Mutational analysis of a nanobody designed against a Bacillus MerR-type protein

The target, an HTH merR-type domain-containing protein from Bacillus, was represented by this sequence: MDSYKLTKSDVIKIFNTTKETLRFYEEKGLVQPKVGKNNYRLYGNEDLQRISQIFFCKDMGFSIEEIDLVINKRNIINNMNTRI

The starting binder was a nanobody with this sequence: QVQLVESGGGSVQAGGSLRLSCAASGNISSVFNLGWFRQAPGKEREGVAALNTYNGRTYYADSVKGRFTVSLDNAKNTVYLQMNSLKPEDTALYYCAAAQPYGSGLLKFPFLFAYWGQGTQVTVSA

Co-folded model of the target and the binder:
């Protein structure tokens, strides 16, 4: 995928979610978008991949704590290359 | 890495039906969504329908909802677009496309689809 910078509004539309949900993920350290001018969040390809993984795990029935473990151990998981 | 080949296009009169097929091959597990876009002459490519390959959820543009049905045959790795009650406005080149991101709103963002077929023409006469 090409490099791009998406707004919070774009991400809400892509994932059919809410600004409150994105704020919660940011506060939990699950998503760390760059902060642009006027405190706007800018989401790139890595951010979309993370959010995609979060929603996939939620749909599989994982708790937020289980998602945190999966996401924050990505370096280790790269070699497993398995998703439920 | 994912190859997509469309078929099933053709000409029909308004009110008719067509079924498009998209045979997918390669690393299919690397994408969450298979979908259909269309492009009419002089217009931008627009999302039509998509299906999530893991949970089977389907998504439709408002202009086709109730008339078009997207489905997947896992045994054949083939996505179908059943188009009923066709209108002249449905005339377009139809593309199969695939995207990695897991999201329901992807049809509005074609640039997120990394894989595309070459297209199959659908023509609906009045």
């Amino acid at each position: 995928m090409d490099s791009y910078k998406l707004t919070k509004s774009d991400v809400i539309k892509i994932f059919n979610t809410t600004k409150e949900t994105l704020r919660f993920y940011e506060e939990k350290g699950l998503v760390q978008p760059k902060v642009g001018k006027n405190n706007y969040r800018l989401y790139g390809n890595e951010d979309l991949q993370r959010i995609s993984q979060i929603f996939f795990c939620k749909d599989m029935g994982f708790s937020i704590e289980e998602i945190d473990l999966v996401i924050n151990k990505r370096n280790i998981i790269n070699n497993m290359n398995t998703r439920i | 890495q994912v190859q997509l080949v469309e078929s099933g296009g053709g000409s029909v009169q308004a009110g008719g039906s067509l079924r498009l097929s998209c045979a997918a091959s390669g690393n299919i597990s690397s994408v969450f969504n298979l979908g259909w876009f269309r492009q009419a002459p002089g217009k931008e490519r627009e999302g039509v329908a998509a299906l999530n390959t893991y949970n089977g959820r389907t998504y439709y543009a408002d202009s086709v909802k109730g008339r078009f049905t997207v489905s997947l045959d896992n045994a054949k790795n083939t996505v179908y677009l059943q188009m009923n009650s066709l209108k002249p406005e449905d005339t377009a080149l139809y593309y199969c496309a695939a995207a990695q991101p897991y999201g329901s709103g992807l049809l509005k963002f074609p640039f997120l689809f990394a894989y595309w077929g070459q297209g199959t023409q659908v023509t609906v006469s009045a």

The site was largely helical, with target residues Tyr4, Leu6, Lys13 and Ile14 in one stretch and Ser52, Phe55, Phe56 and Asp59 in another. The nanobody engaged it through CDR2 and CDR3. Numbering is sequential along each chain, not by antibody convention. All structures and binding effects were computed rather than measured, and should be read as predictions. Each candidate was compared with the parent sequence, the best design up to that point.

The first candidate combined Y102H and L106W in CDR3 and was predicted to bind more weakly. Binder Tyr102 had packed against target Ser52, Phe55, Phe56 and Asp59, with a backbone hydrogen bond to Ser52 and a hydrogen bond to Asp59, while Leu106 had only grazed target Ile14. The candidate could not be placed reliably, so its contacts were unknown.

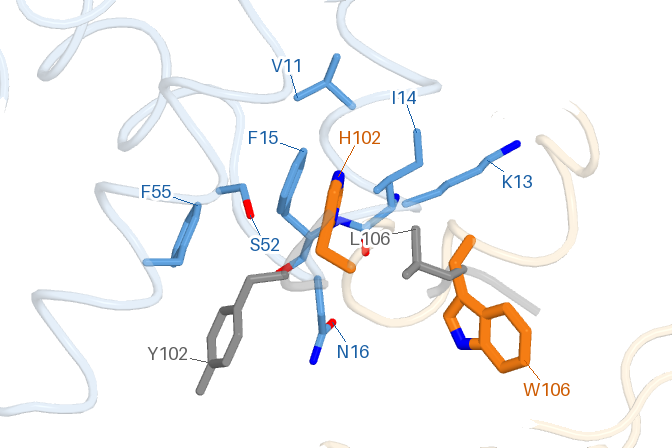
Y102H and L106W overlaid on the parent pose, with old side chains gray, new ones orange and target residues, including Ile14, Ser52 and Phe55, blue. The close-ups each come from a single predicted structure, whose polar contacts are dashed; the text follows the consensus of the predictions, so the two can differ.

With N55L in CDR2 and Y102F, the modelled interaction got weaker. Binder Asn55 had lightly touched target Asp59. No dependable pose emerged, but phenylalanine lacks tyrosine's hydroxyl and leucine lacks asparagine's amide, so the loss of polar partners for Asp59 was a plausible cause.

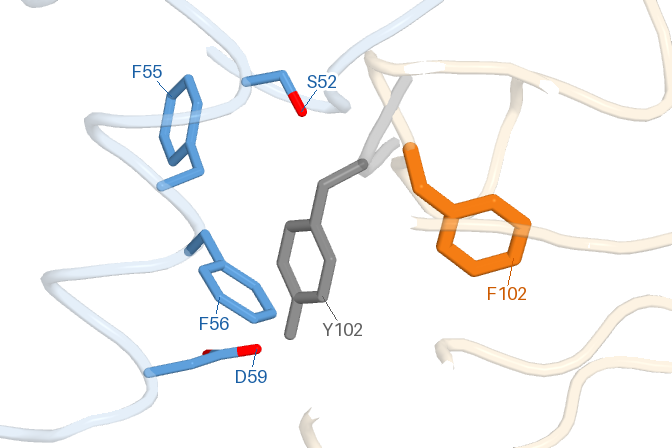
Y102F beside target Ser52, Phe55, Phe56 and Asp59.

Pairing Y102F with F111L was predicted to be deleterious. Besides removing the hydroxyl, it replaced the CDR3 ring that had rested on target Leu6 with a smaller side chain. The binding mode was uncertain, and the two effects could not be separated.

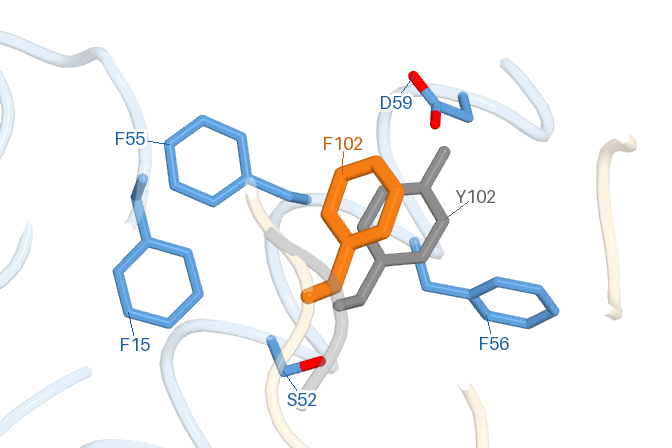
Y102F with target Phe15, Ser52, Phe55, Phe56 and Asp59.

Y102Q alone weakened the modelled interaction and left no trustworthy pose. Glutamine can form hydrogen bonds but has no ring to lay against target Phe55 and Phe56, which suggested that polarity alone could not replace tyrosine.

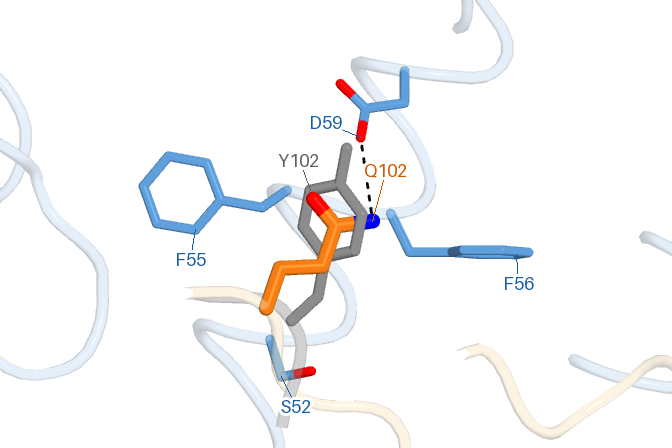
Y102Q near target Ser52, Phe55, Phe56 and Asp59.

A candidate carrying G103L and F109V in CDR3 was predicted to bind more weakly. Binder Gly103 had brushed target Ile14 and Phe15, and Phe109 had lain against target Lys13 and Ile14. Leucine may have crowded the loop, or valine may have lacked reach, but the pose was too uncertain to tell.

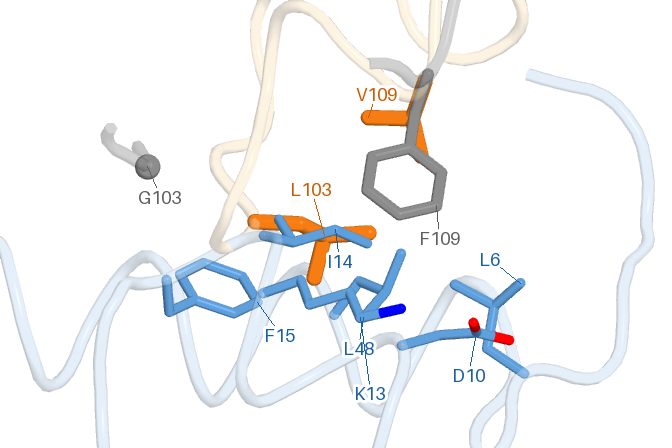
G103L and F109V on the parent pose, with target Lys13, Ile14 and Phe15.

F109D together with L112I was predicted to be deleterious. Binder Leu112, also in CDR3, had contacted target Tyr4 and Ile14. Aspartate at 109 could in principle pair with target Lys13, at the cost of a broad nonpolar surface, but there was no reliable complex in which to check this.

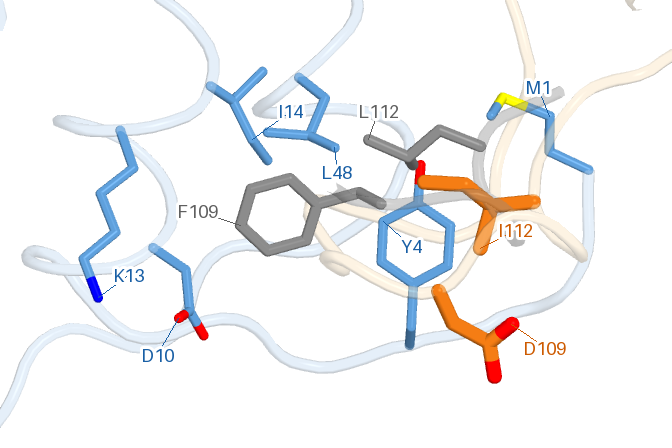
F109D and L112I on the parent pose, with target Tyr4, Lys13 and Ile14.

When Y102A was combined with G105Y, the modelled interaction got weaker and the placement became doubtful. Alanine removed both the ring and the hydroxyl at 102. Binder Gly105 had formed a main-chain hydrogen bond with target Ile14, whose geometry a bulky residue might have disturbed.

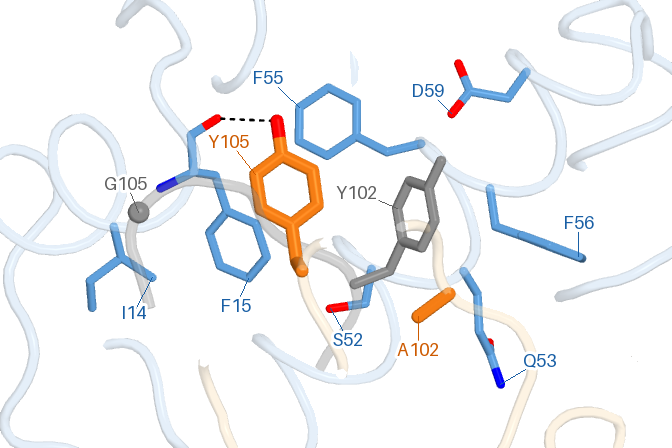
Y102A and G105Y with target Ile14, Ser52, Phe56 and Asp59.

The candidate with L112V alone was predicted to bind far more tightly and became the parent sequence. The shorter side chain kept contact with target Tyr4 and exchanged Ile14 for Leu48 as the pose shifted. Binder Leu106 settled onto target Ile14, and Phe109 gained target Leu6 while leaving Lys13. Binder Arg57 lost its salt bridge to target Asp59. The benefit therefore seemed to lie in a broader reseating of the nonpolar surfaces.

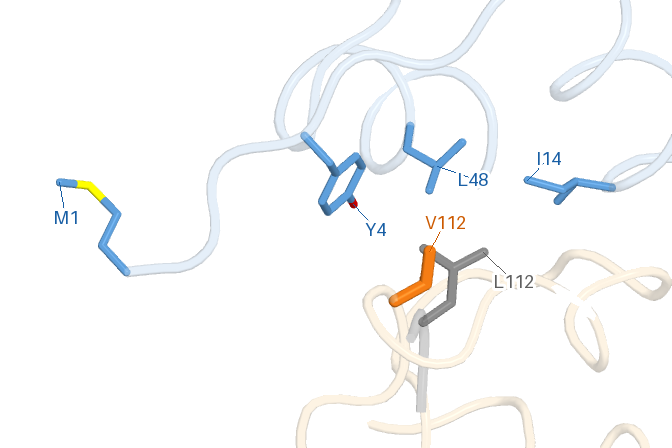
L112V among target Met1, Tyr4, Ile14 and Leu48.

Adding S29M in CDR1 and G105D weakened the modelled interaction. Position 29 made no steady target contact in either form. Binder Asp105 only skimmed target Ile14, without glycine's backbone hydrogen bond, and Phe109 lost target Leu6. G105D was thus the likelier cause, although it was not tested alone.

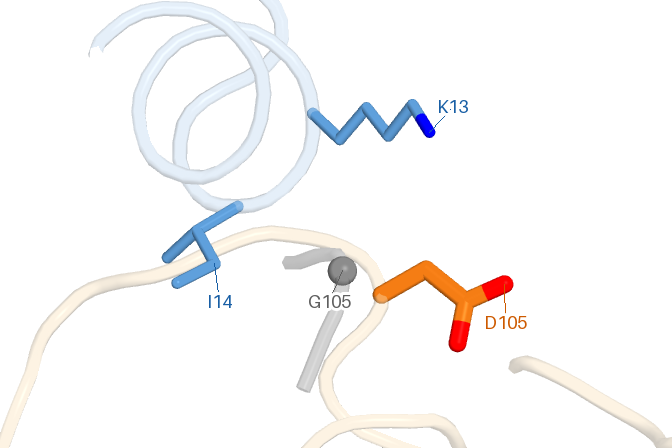
G105D next to target Lys13 and Ile14.

The adjacent CDR3 mutations P101E and Y102D were predicted to be strongly deleterious. Binder Pro101 had been in marginal contact with target Leu48 and Ser52. No credible pose was obtained, but carboxylates would be expected to suit the nearby nonpolar residues poorly, and binder Asp102 might have repelled target Asp59.

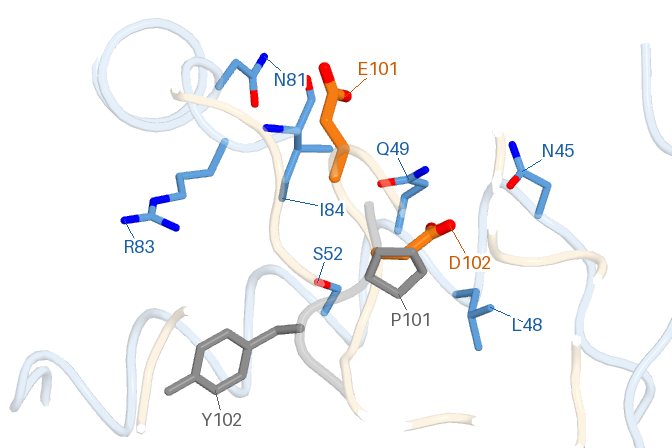
P101E and Y102D on the parent pose, with target Leu48, Gln49 and Ser52.

With S104T and K108E in CDR3, the modelled interaction got stronger, and both were carried forward. Binder Thr104 kept serine's backbone hydrogen bond to target Ile14. Lys108 had lacked a steady partner, whereas Glu108 formed a salt bridge with target Lys13, against which binder Phe109 packed once more. The charge reversal offered the clearer explanation, though threonine may also have contributed.

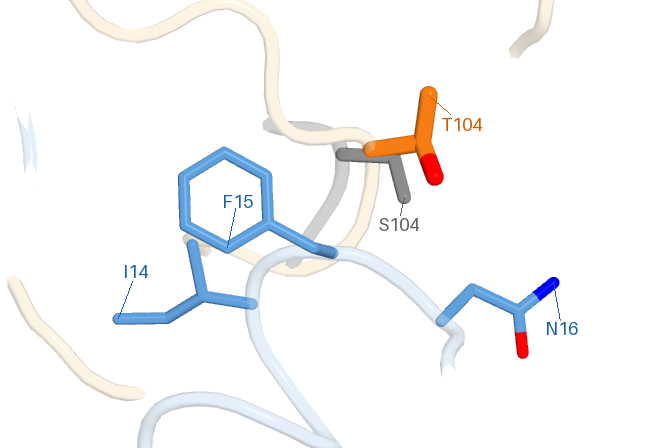
S104T alongside target Ile14, Phe15 and Asn16.

A candidate with G103L and L106I was predicted to bind far more weakly. Binder Gly103 had just reached target Ile14 and Phe15, and Leu106 had rested on Ile14. The new contacts could not be established. Both candidates containing G103L had now fared poorly, consistent with a need for glycine's small size or flexibility, but neither isolated it.

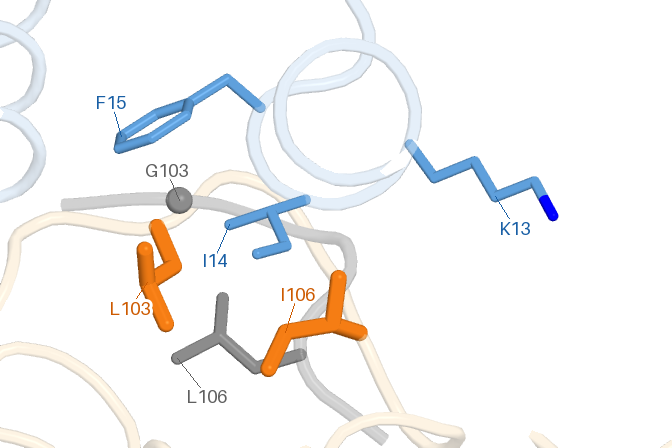
G103L and L106I with target Lys13, Ile14 and Phe15.

P101Y by itself was predicted to be deleterious. Proline, which by then packed against target Leu48, gave way to a ring that also reached Gln49 and Ser52, while binder Val112 lost its contact with Leu48. The wider footprint may not have compensated for displacing a neighbour or losing proline's rigidity.

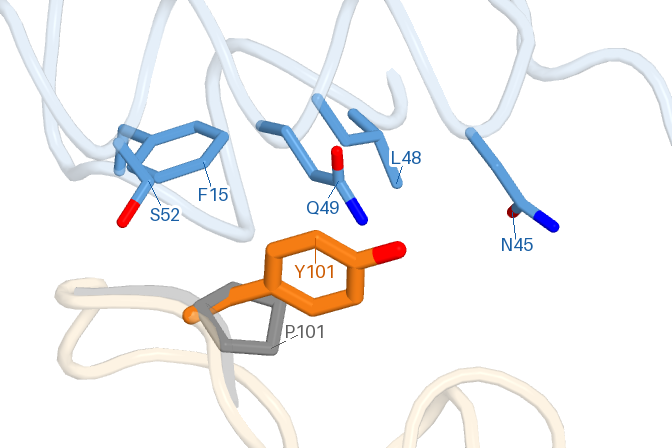
P101Y near target Leu48, Gln49 and Ser52.

Combining F111R with the reversion V112L gave a candidate predicted to bind more tightly, which became the parent sequence. Binder Phe111 had contacted target Tyr4 and Leu6, whereas Arg111 kept only Tyr4, and residue 112 moved from target Leu48 back to Ile14. Arginine can interact favorably with aromatic rings, but the contacts did not clearly explain the gain. Valine's earlier advantage may have depended on the surrounding sequence.

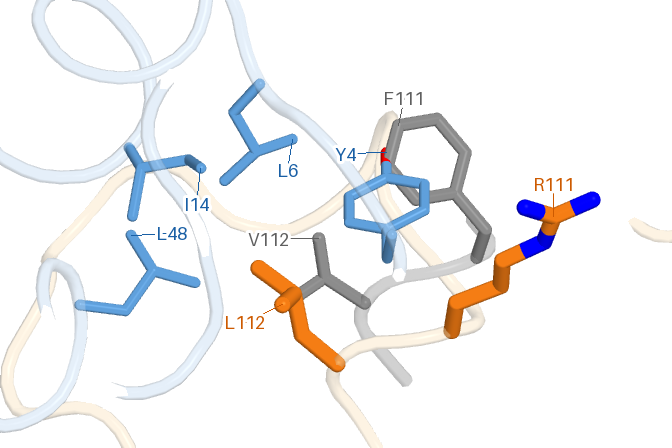
F111R and V112L with target Tyr4, Leu6, Ile14 and Leu48.

After T104N and G105P, the modelled interaction got much weaker. Binder Asn104 retained the backbone hydrogen bond to target Ile14 and added packing there, but Pro105 made no lasting contact. Binder Asn55 lost a hydrogen bond it had acquired with target Asp59, and Phe109 lost target Asp10 and Lys13, although Leu106 gained Lys13. Proline lacks a backbone NH and restricts the chain, so it plausibly distorted the loop.

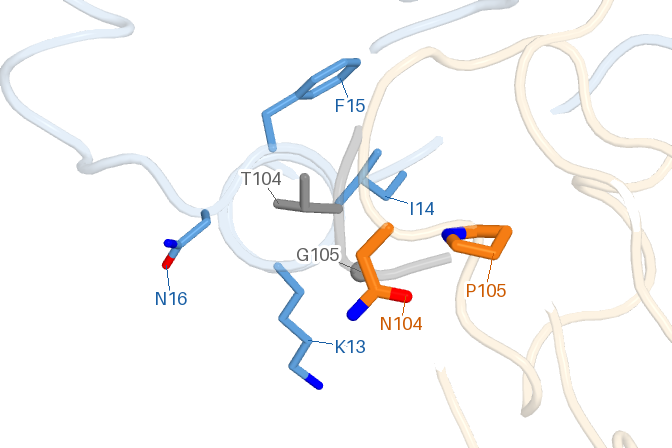
T104N and G105P beside target Lys13, Ile14, Phe15 and Asn16.

The candidate bearing F109I and R111Y was predicted to bind more weakly. Binder Ile109 kept target Leu6 and Ile14 but lacked phenylalanine's contacts with Asp10 and Lys13. Binder Tyr111 kept target Tyr4 and added Leu6. Either reduced coverage at 109 or the loss of arginine could have been responsible.

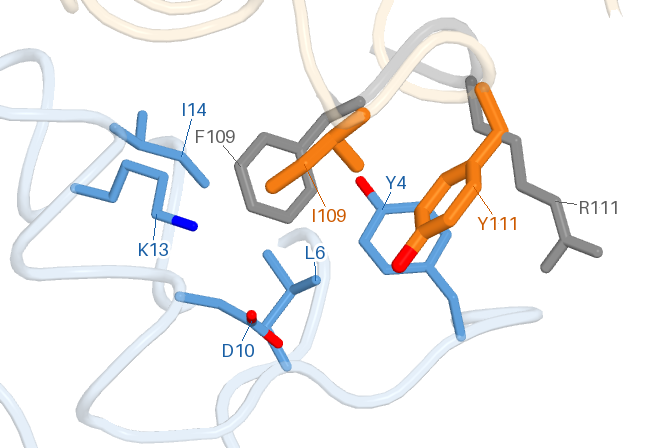
F109I and R111Y with target Tyr4, Leu6, Asp10, Lys13 and Ile14.

The best design overall carried S104T, K108E and F111R, with Leu112 restored. Its interface was modelled with confidence, and it was predicted to bind far more tightly than the starting nanobody.

Its sequence was: QVQLVESGGGSVQAGGSLRLSCAASGNISSVFNLGWFRQAPGKEREGVAALNTYNGRTYYADSVKGRFTVSLDNAKNTVYLQMNSLKPEDTALYYCAAAQPYGTGLLEFPRLFAYWGQGTQVTVSA

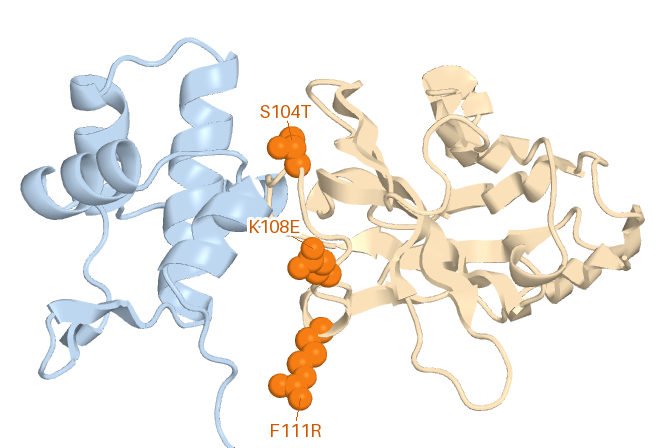
The whole final complex, with the target pale blue, the binder pale orange and the side chains changed by S104T, K108E and F111R as orange spheres.

The predictions favored a binder with tyrosine at 102, combining aromatic packing on target Phe55 and Phe56 with hydrogen bonding to Ser52 and Asp59, supported by binder Phe32, Tyr54 and Asn55. Around target Ile14, they favored backbone hydrogen bonds from binder Thr104 and Gly105 and nonpolar cover from Leu106 and the broad ring of Phe109. The preferred combination also included an acidic residue at 108 facing target Lys13, arginine at 111 against target Tyr4, and leucine or valine at 112, depending on context. The predictions argued against replacing binder Tyr102, enlarging Pro101, adding side chains at Gly103 or Gly105, or shrinking Phe109, although the evidence at 103, 105 and 109 came only from paired mutations.